# A helical minibinder against PilT

The surface covered by this binder lies on the twitching motility protein PilT from a Candidatus Woesearchaeota archaeon. It consists of one face of a helix, short helical segments beside it and neighboring loops, with hydrophobic side chains set among polar and charged ones.

Target sequence, possibly a single domain of the protein: MKEIILDTNFLLIPGQFNIDIFEEIDRIIPEKHKLYALDKTLDELKKILNNEEQKKKNKHAAELAIQLIDSKDIPIIKTSSNLDVDSILVKKSQNKDTIIATQDIILKKRIKNKVITLRQKKKLILA

Starting binder, 63 residues with two helices facing the target: QQQQQEEREQIRRIIYMLITVLKDYLRKLRRAKRRKGSGKEEKELERKIARAKALLKEYIKDL

Predicted structure:
Amino acid sequence: MKEIILDTNFLLIPGQFNIDIFEEIDRIIPEKHKLYALDKTLDELKKILNNEEQKKKNKHAAELAIQLIDSKDIPIIKTSSNLDVDSILVKKSQNKDTIIATQDIILKKRIKNKVITLRQKKKLILA
Amino acid sequence: QQQQQEEREQIRRIIYMLITVLKDYLRKLRRAKRRKGSGKEEKELERKIARAKALLKEYIKDL
């Protein structure tokens, strides 16, 4: 079973680019899989939603992401490490059955396996 | 014109995602109302439904 961990910038895709990432994930990962988000990722989304200086579109994208996580009962992985979010994701990516979903080019370079990412604001790919 | 059609179709996909969010919350609210002592959960779900409806309204404006 594949375990897919969704990071902050990836969870913003539906509201920022009007793409159903869950439908796309099912298309590109036909194997049995389960979706997860880190507790720190949920915290980051809440910070975006509550930031008065943030653009309205970004606040809507963060709110949509939080509502999707909550309504779909996506499990939250609790983290106790002092490591930053990217370092936690890199560490978890070392498991062969774990796939990170991210838009962050710097994070992707630190991960040896393929990641789920958005190509040209249109479709998800494994890259 | 083709680009506008594609953009509207993508907005419709987000609207369907929000409708699914609302359906899931409504299902949870109906289940909670069957239980005694669930008033706190009911109020929280009603708040979540109101927020989801408000967000849906914003995306509908873009159609």

All structures and binding outcomes here were computed, and no measured affinity supports them. At each step, a script made one or more mutations in the reference, meaning the best design so far. Mutations were carried forward only when the variant became the new reference.

## Along the target helix from His60 to Ser71

Step 1 made Glu58Leu in the binder's second helix, where the glutamate formed a salt bridge with target Lys56 and lay against His60. The mutation was predicted to give a poorer binder than the starting design. Leucine kept the His60 contact but could not pair with the lysine. A hydrophobic side chain may have been ill suited to this polar edge.

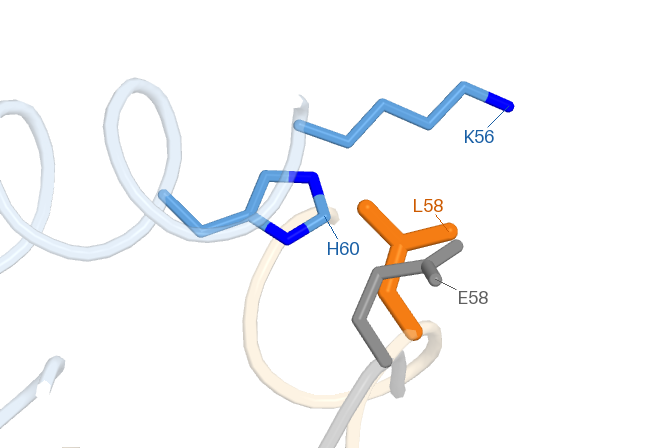
Glu58Leu is shown with the old side chain in gray, the new one in orange, and target Lys56 and His60 in blue. The close-ups each come from a single predicted structure, whose polar contacts are dashed; the text counts only contacts that most of the models share.

Step 2 made Val21Leu in the first helix, where valine rested on target Leu68 and Ser71. Next to the reference, the variant was modelled to bind far worse. Leucine kept both contacts and reached target Gln67, while binder Tyr25 stopped packing against target Asp70. The larger side chain may have disturbed a close fit between the helices.

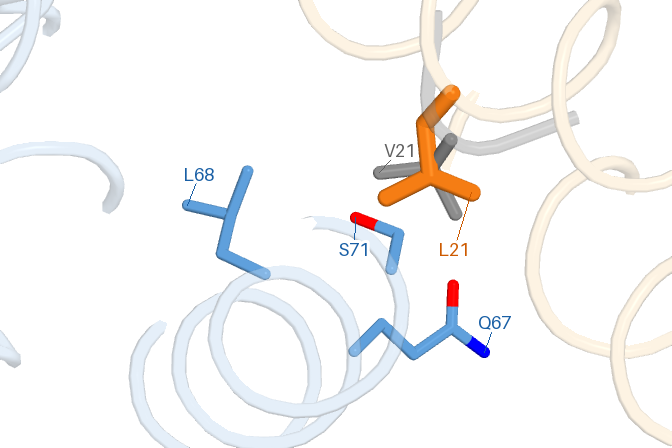
Val21Leu is shown with target Gln67, Leu68 and Ser71.

Step 3, Tyr25Leu, replaced a first-helix tyrosine that hydrogen-bonded to target Asp70 and lay across Asp70 and Ser71. The prediction was a much worse binder. Leucine only grazed target Gln67, and the distant salt bridge from binder Glu58 to target Lys56 disappeared. The contacts did not establish whether removing tyrosine or introducing leucine was to blame.

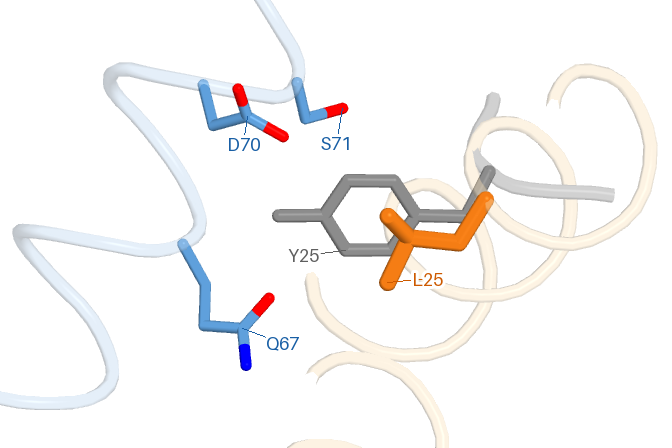
Tyr25Leu is shown with target Gln67, Asp70 and Ser71.

Step 4 combined Val21Leu, Ala52Asp and Tyr59Arg. Valine touched target Leu68 and Ser71; on the second helix, alanine brushed target Gln67, and tyrosine lightly met Gly15, Asn18, His60, Ala61 and Leu64. Predicted recognition of the target was poorer than in the reference. The binder shifted, with Leu21 adding target Gln67, Asp52 still only brushing it, and Arg59 meeting target His60 and forming a salt bridge with Glu63. The loss was smaller than with Val21Leu alone, suggesting that the other mutations together partly compensated.

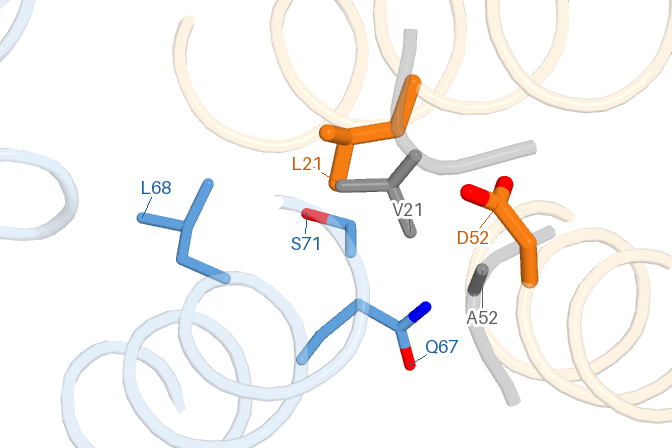
Val21Leu and Ala52Asp are shown with target Gln67, Leu68 and Ser71.

Step 5, Tyr25Ser, again replaced the tyrosine lying on target Asp70 and Ser71. The computed effect on binding was about neutral. Serine made no lasting contact, but binder Val21 and the backbone of Lys48 engaged target Gln67, and binder Arg51 packed against target Glu63. These gains may have offset the loss. Tyrosine thus appeared replaceable, and its missing hydrogen bond could not alone explain the leucine result.

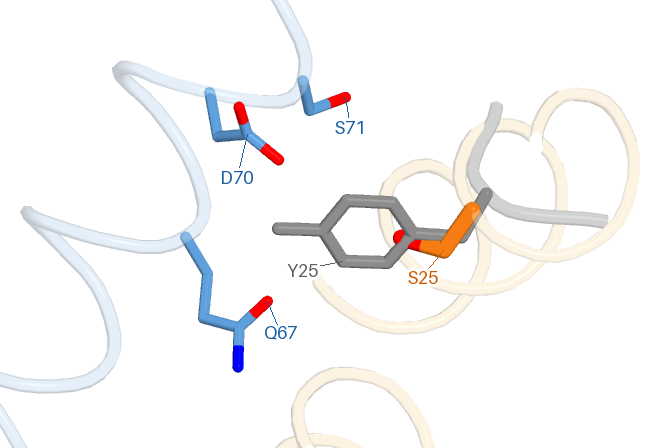
Tyr25Ser is shown with target Gln67, Asp70 and Ser71.

Step 6 made Glu58Asn, replacing the glutamate that paired with target Lys56 and touched His60. Predicted binding increased, and the variant became the reference. Asparagine had no stable target contact, but the binder moved: its Gln10 left target Asn18 and hydrogen-bonded to the backbone of target Gly15 and Lys57. The benefit probably came from this new placement.

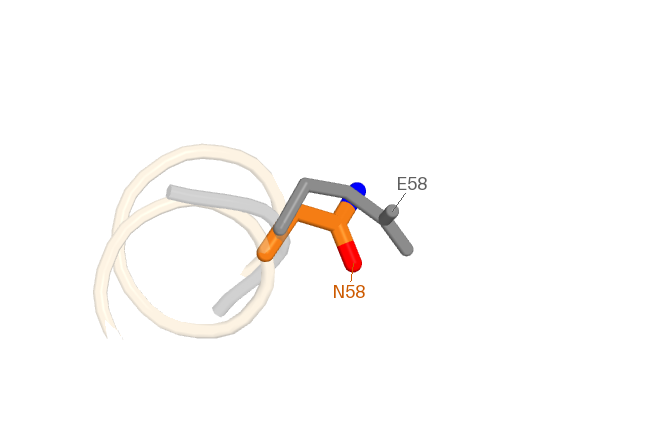
Glu58Asn is shown with the old binder laid onto the new pose.

## Around target Gly15 and Asn18

Step 7 made Gln10Lys in the first helix, where glutamine now bonded to the backbone of target Gly15 and Lys57 and packed against Lys57. The mutation was predicted to leave a far poorer binder than the reference. The binder shifted, and lysine settled on target Asn18. Unlike an amide, its charged tip can only donate hydrogen bonds, and it apparently could not hold the same placement.

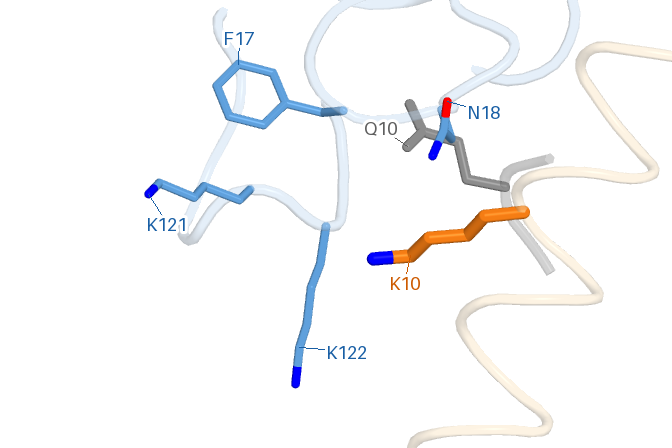
Gln10Lys is shown with target Phe17, Asn18, Lys121 and Lys122, the old binder laid onto the new pose.

Step 8 tried Gln10Asn at the same backbone-bonded glutamine. This variant was expected to bind far worse than the reference. Asparagine rested on target Asn18 without either backbone bond, and the binder again moved. Its amide sits one carbon closer to the main chain, so reach probably mattered in this arrangement.

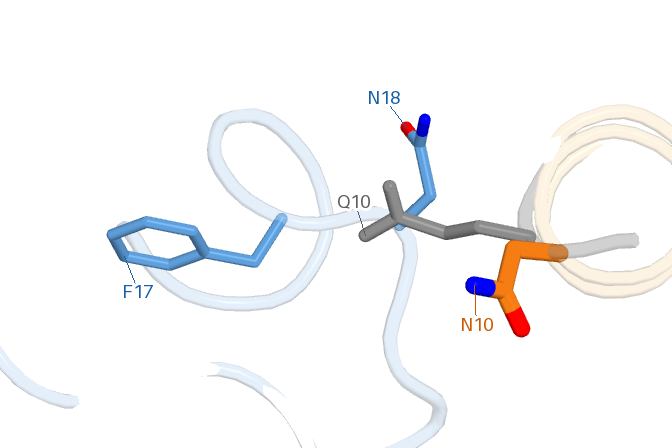
Gln10Asn is shown with target Phe17 and Asn18, the old binder laid onto the new pose.

Step 9 paired Ile14Val in the first helix with Tyr59Trp in the second. Both old residues touched target His60, and the tyrosine also hydrogen-bonded to His60 and Glu63. The prediction was a better binder, which became the reference.

Tryptophan spread across target Gly15, His60 and Leu64 and hydrogen-bonded to Asn18, which valine also touched. As the binder shifted, its Gln10 traded the backbone bonds for contact with target Asn18, and its Met17 gained target Asp20 and Phe22. An indole's broad face and hydrogen-bond donor plausibly suited this mixed surface, but neither mutation was tested alone.

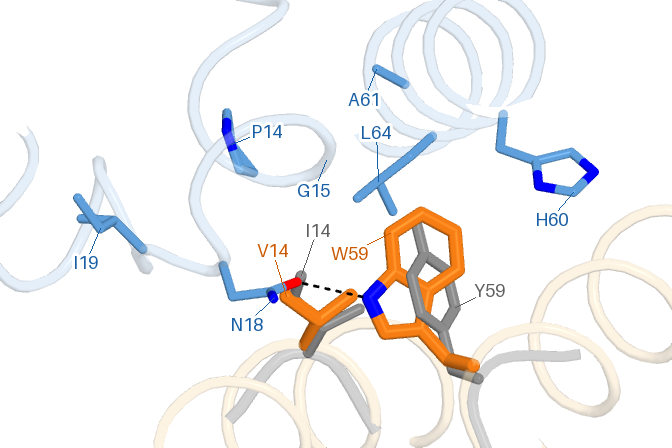
Tyr59Trp and Ile14Val are shown with target residues including Gly15, Asn18, His60 and Leu64, the old binder laid onto the new pose.

Step 10 combined Gln10Arg, Leu18Phe and Tyr25Leu along the first helix. Glutamine touched target Asn18, leucine touched Leu64, and tyrosine covered Asp70 and Ser71. Modelled recognition was much poorer than in the reference. Arginine and phenylalanine kept the old partners, but binder Leu25 had none, and binder Lys28 lost its salt bridge to target Asp73. Tyr25Leu was a plausible contributor given step 3, although its share could not be separated.

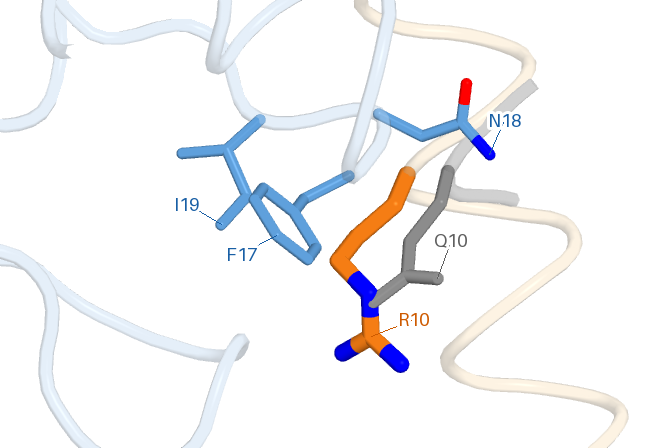
Gln10Arg is shown with target Phe17, Asn18 and Ile19.

## Target Leu64 and its surroundings

Step 11, Leu55Tyr, changed a second-helix leucine seated against target His60, Glu63 and Leu64. The predicted effect on binding was strongly unfavorable. Tyrosine kept the first two contacts but lost Leu64, and binder Met17 came away from target Phe22 and Leu68. The long, polar-tipped ring probably fitted poorly and disturbed the nearby hydrophobic packing.

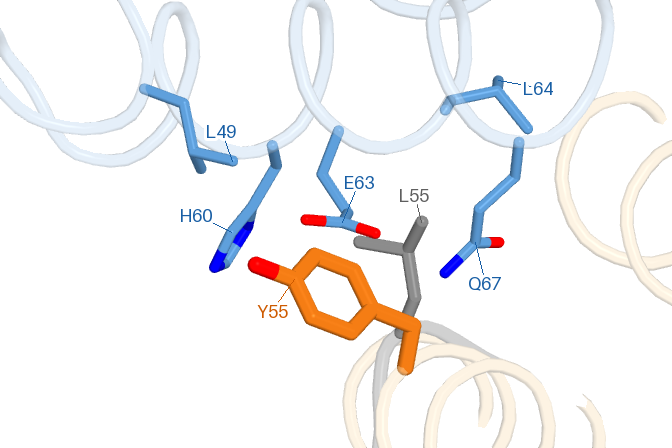
Leu55Tyr is shown with target Leu49, His60, Glu63, Leu64 and Gln67.

Step 12 made Val14Asn, where valine leaned on target Asn18. Computed binding fell sharply. Asparagine met target Gly15 instead, and in the shifted complex binder Met17 lost target Phe22 while binder Leu55 lost target His60. Covering an amide without giving it a hydrogen-bond partner may have been costly.

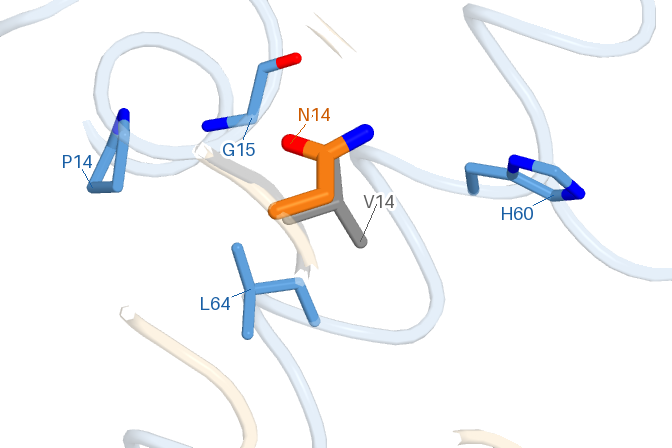
Val14Asn is shown with target Pro14, Gly15, His60 and Leu64, the old binder laid onto the new pose.

Step 13 combined Met17Ile, Arg51Leu and Trp59Tyr. Methionine lay among target Pro14, Asp20, Phe22 and Leu68, arginine paired with Glu63, and tryptophan spanned Gly15, Asn18, His60 and Leu64. Together the mutations were predicted to give a poorer binder than the reference. Isoleucine exchanged target Phe22 for Leu64, leucine only skimmed Glu63 and Gln67, and tyrosine kept just His60. The lost salt bridge, reduced aromatic coverage or altered packing could each have contributed.

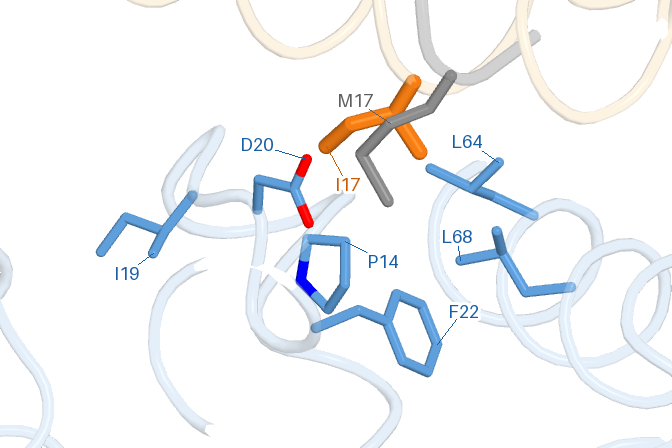
Met17Ile is shown with target Pro14, Ile19, Asp20, Phe22, Leu64 and Leu68.

Step 14 made Ala52His at an alanine in only glancing contact with target Gln67. Next to the reference, the variant was predicted to bind far worse. The binder could not be placed reliably, so there were no new contacts to interpret. One possibility was that this position had too little room for a ring.

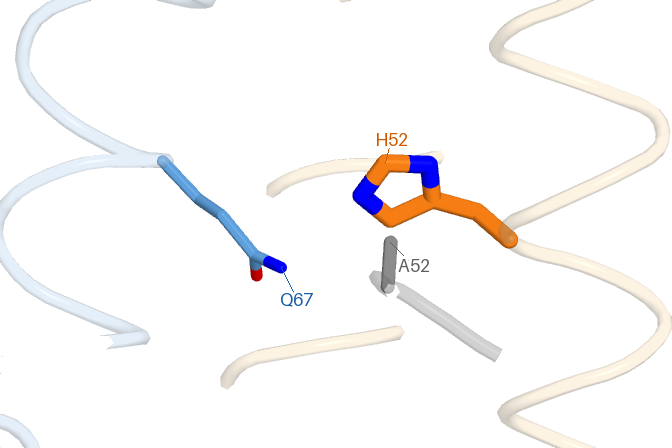
Ala52His is shown with target Gln67.

Step 15 paired Gln10Asn with Trp59Ser. Glutamine touched target Asn18, while tryptophan hydrogen-bonded to it and covered Gly15, His60 and Leu64. The computed result was a much worse binder. Asparagine added a hydrogen bond to target Asn18, but serine scarcely reached His60, and binder Leu55 lost target Leu64. Removing the large ring was a likely cost, though Gln10Asn had also fared badly in an earlier reference.

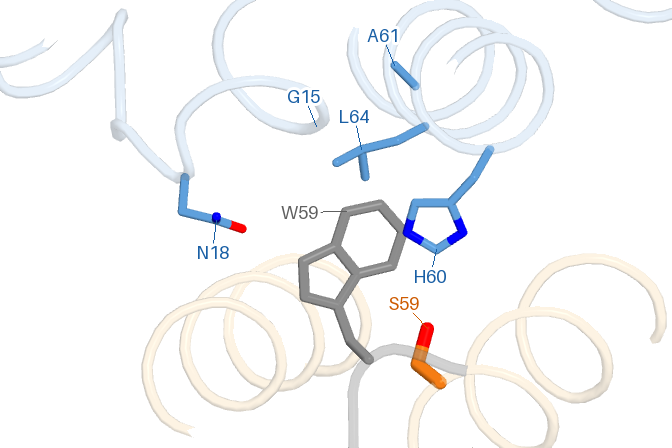
Trp59Ser is shown with target Gly15, Asn18, His60, Ala61 and Leu64.

Step 16 joined Val21Ile and Ala52Met, where valine touched target Ser71 and alanine brushed Gln67. Predicted recognition was far poorer than in the reference. No dependable arrangement of the complex emerged. Both mutations added bulk, so crowding would agree with the earlier substitutions at these positions, but no contacts were available to confirm it.

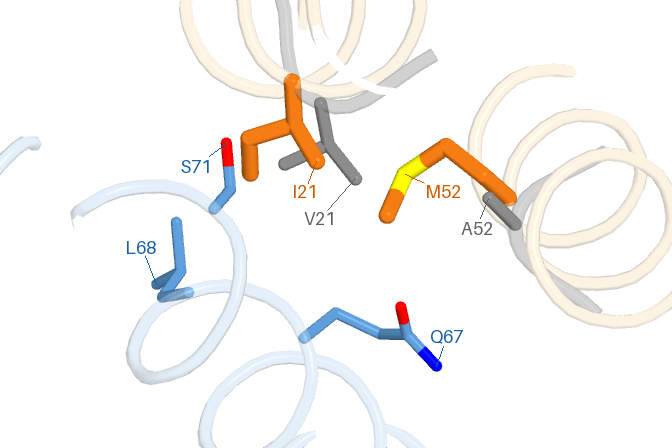
Val21Ile and Ala52Met are shown with target Gln67, Leu68 and Ser71.

## The rim and the binder surface beyond it

Step 17 combined Gln10Lys, Asp24Val and Asn58Arg. Glutamine rested on target Asn18, the first-helix aspartate hardly met Ser71, and asparagine by now touched and hydrogen-bonded to His60. The predicted effect on binding was favorable, and the variant became the reference.

Lysine kept target Asn18, valine packed against Ser71, and arginine lay on His60 without the hydrogen bond. All three mutations made the binder more positive, which may have suited this acid-rich site, but none was isolated. Gln10Lys had been strongly unfavorable in step 7; here the glutamine had no backbone bonds to lose, which could explain the difference.

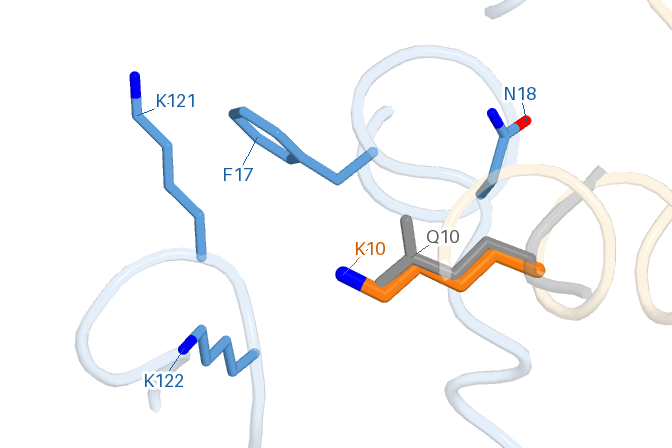
Gln10Lys is shown with target Phe17, Asn18, Lys121 and Lys122.

Step 18 made Thr20Gly and Lys23Arg in the first helix and Lys43Glu in the second, all at residues without persistent target contacts. Computed binding showed essentially no change, and the reference stayed. The new residues did not engage the target either, which probably explained why even a glycine and a charge reversal were tolerated together.

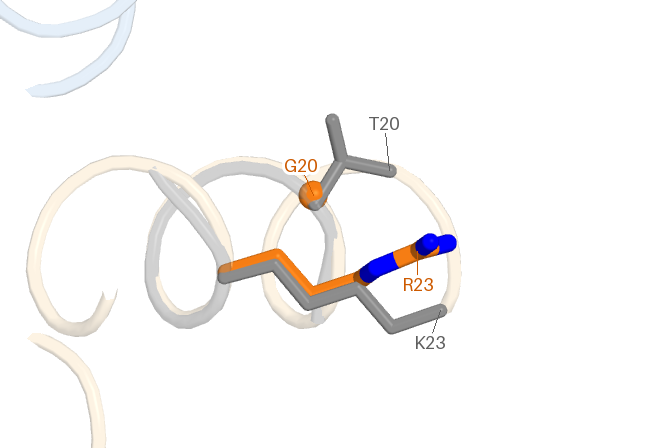
Thr20Gly and Lys23Arg are shown, with no target residue near enough to draw.

Step 19, Tyr16Arg, replaced a first-helix tyrosine that had no regular partner on the target. The mutation was predicted to leave binding about unchanged and was not kept. Arginine found no partner either, consistent with a position outside the interface.

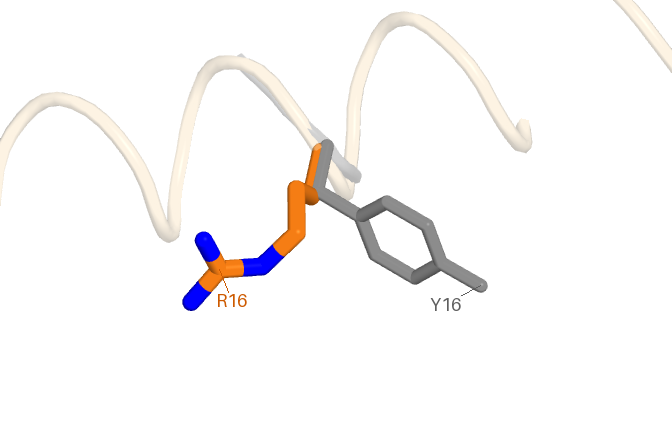
Tyr16Arg is shown, with no target residue near enough to draw.

## The interface as a whole

The best design was the reference from step 17, predicted to bind far better than the start. It differed from the start by Gln10Lys, Ile14Val, Asp24Val, Glu58Arg and Tyr59Trp, and its interface was modelled with confidence.

Final sequence: QQQQQEEREKIRRVIYMLITVLKVYLRKLRRAKRRKGSGKEEKELERKIARAKALLKRWIKDL

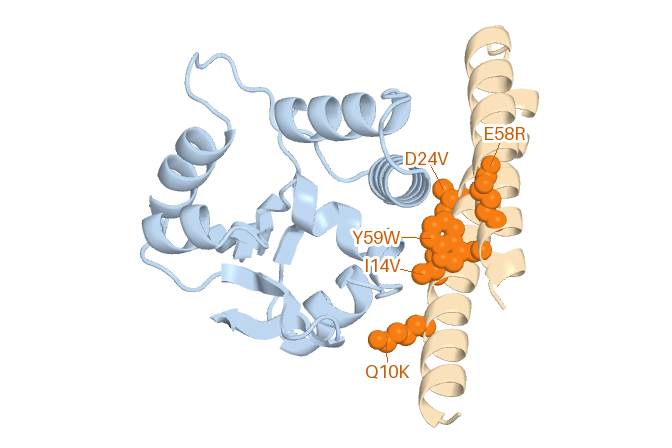
The whole final complex is shown with the target in pale blue, the binder in pale orange, and side chains that differ from the start as orange spheres.

The predictions favored a closely fitted hydrophobic center. A flexible methionine at binder position 17 reached target Pro14, Phe22 and Leu68, while leucines at binder positions 18 and 55 met target Leu64. Beside them, the preferred pair was a small nonpolar valine at 14 and a tryptophan at 59, whose ring linked target Gly15 and Asn18 with His60 and Leu64.

Around this center, the favored design presented positive charge: binder Arg13, Lys28 and Lys48 paired with target Glu23, Asp73 and Asp70, respectively, and binder Arg51 lay against target Glu63. Binder Lys10, Val24 and Arg58 were favored as a set, with the preference at position 10 apparently depending on how the binder sat. Position 25 accepted tyrosine or, in the starting design, serine, and positions 16, 20, 23 and 43 tolerated the changes tried.

The predictions argued against enlarging binder Val21 or Ala52, and against leucine at 25 or 58, asparagine at 14 and tyrosine at 55. Both combinations that shrank binder Trp59 were also disfavored. Overall, they favored compact side chains facing target Gln67 and Leu68, a broad aromatic ring between target Asn18 and His60, and basic residues around the rim.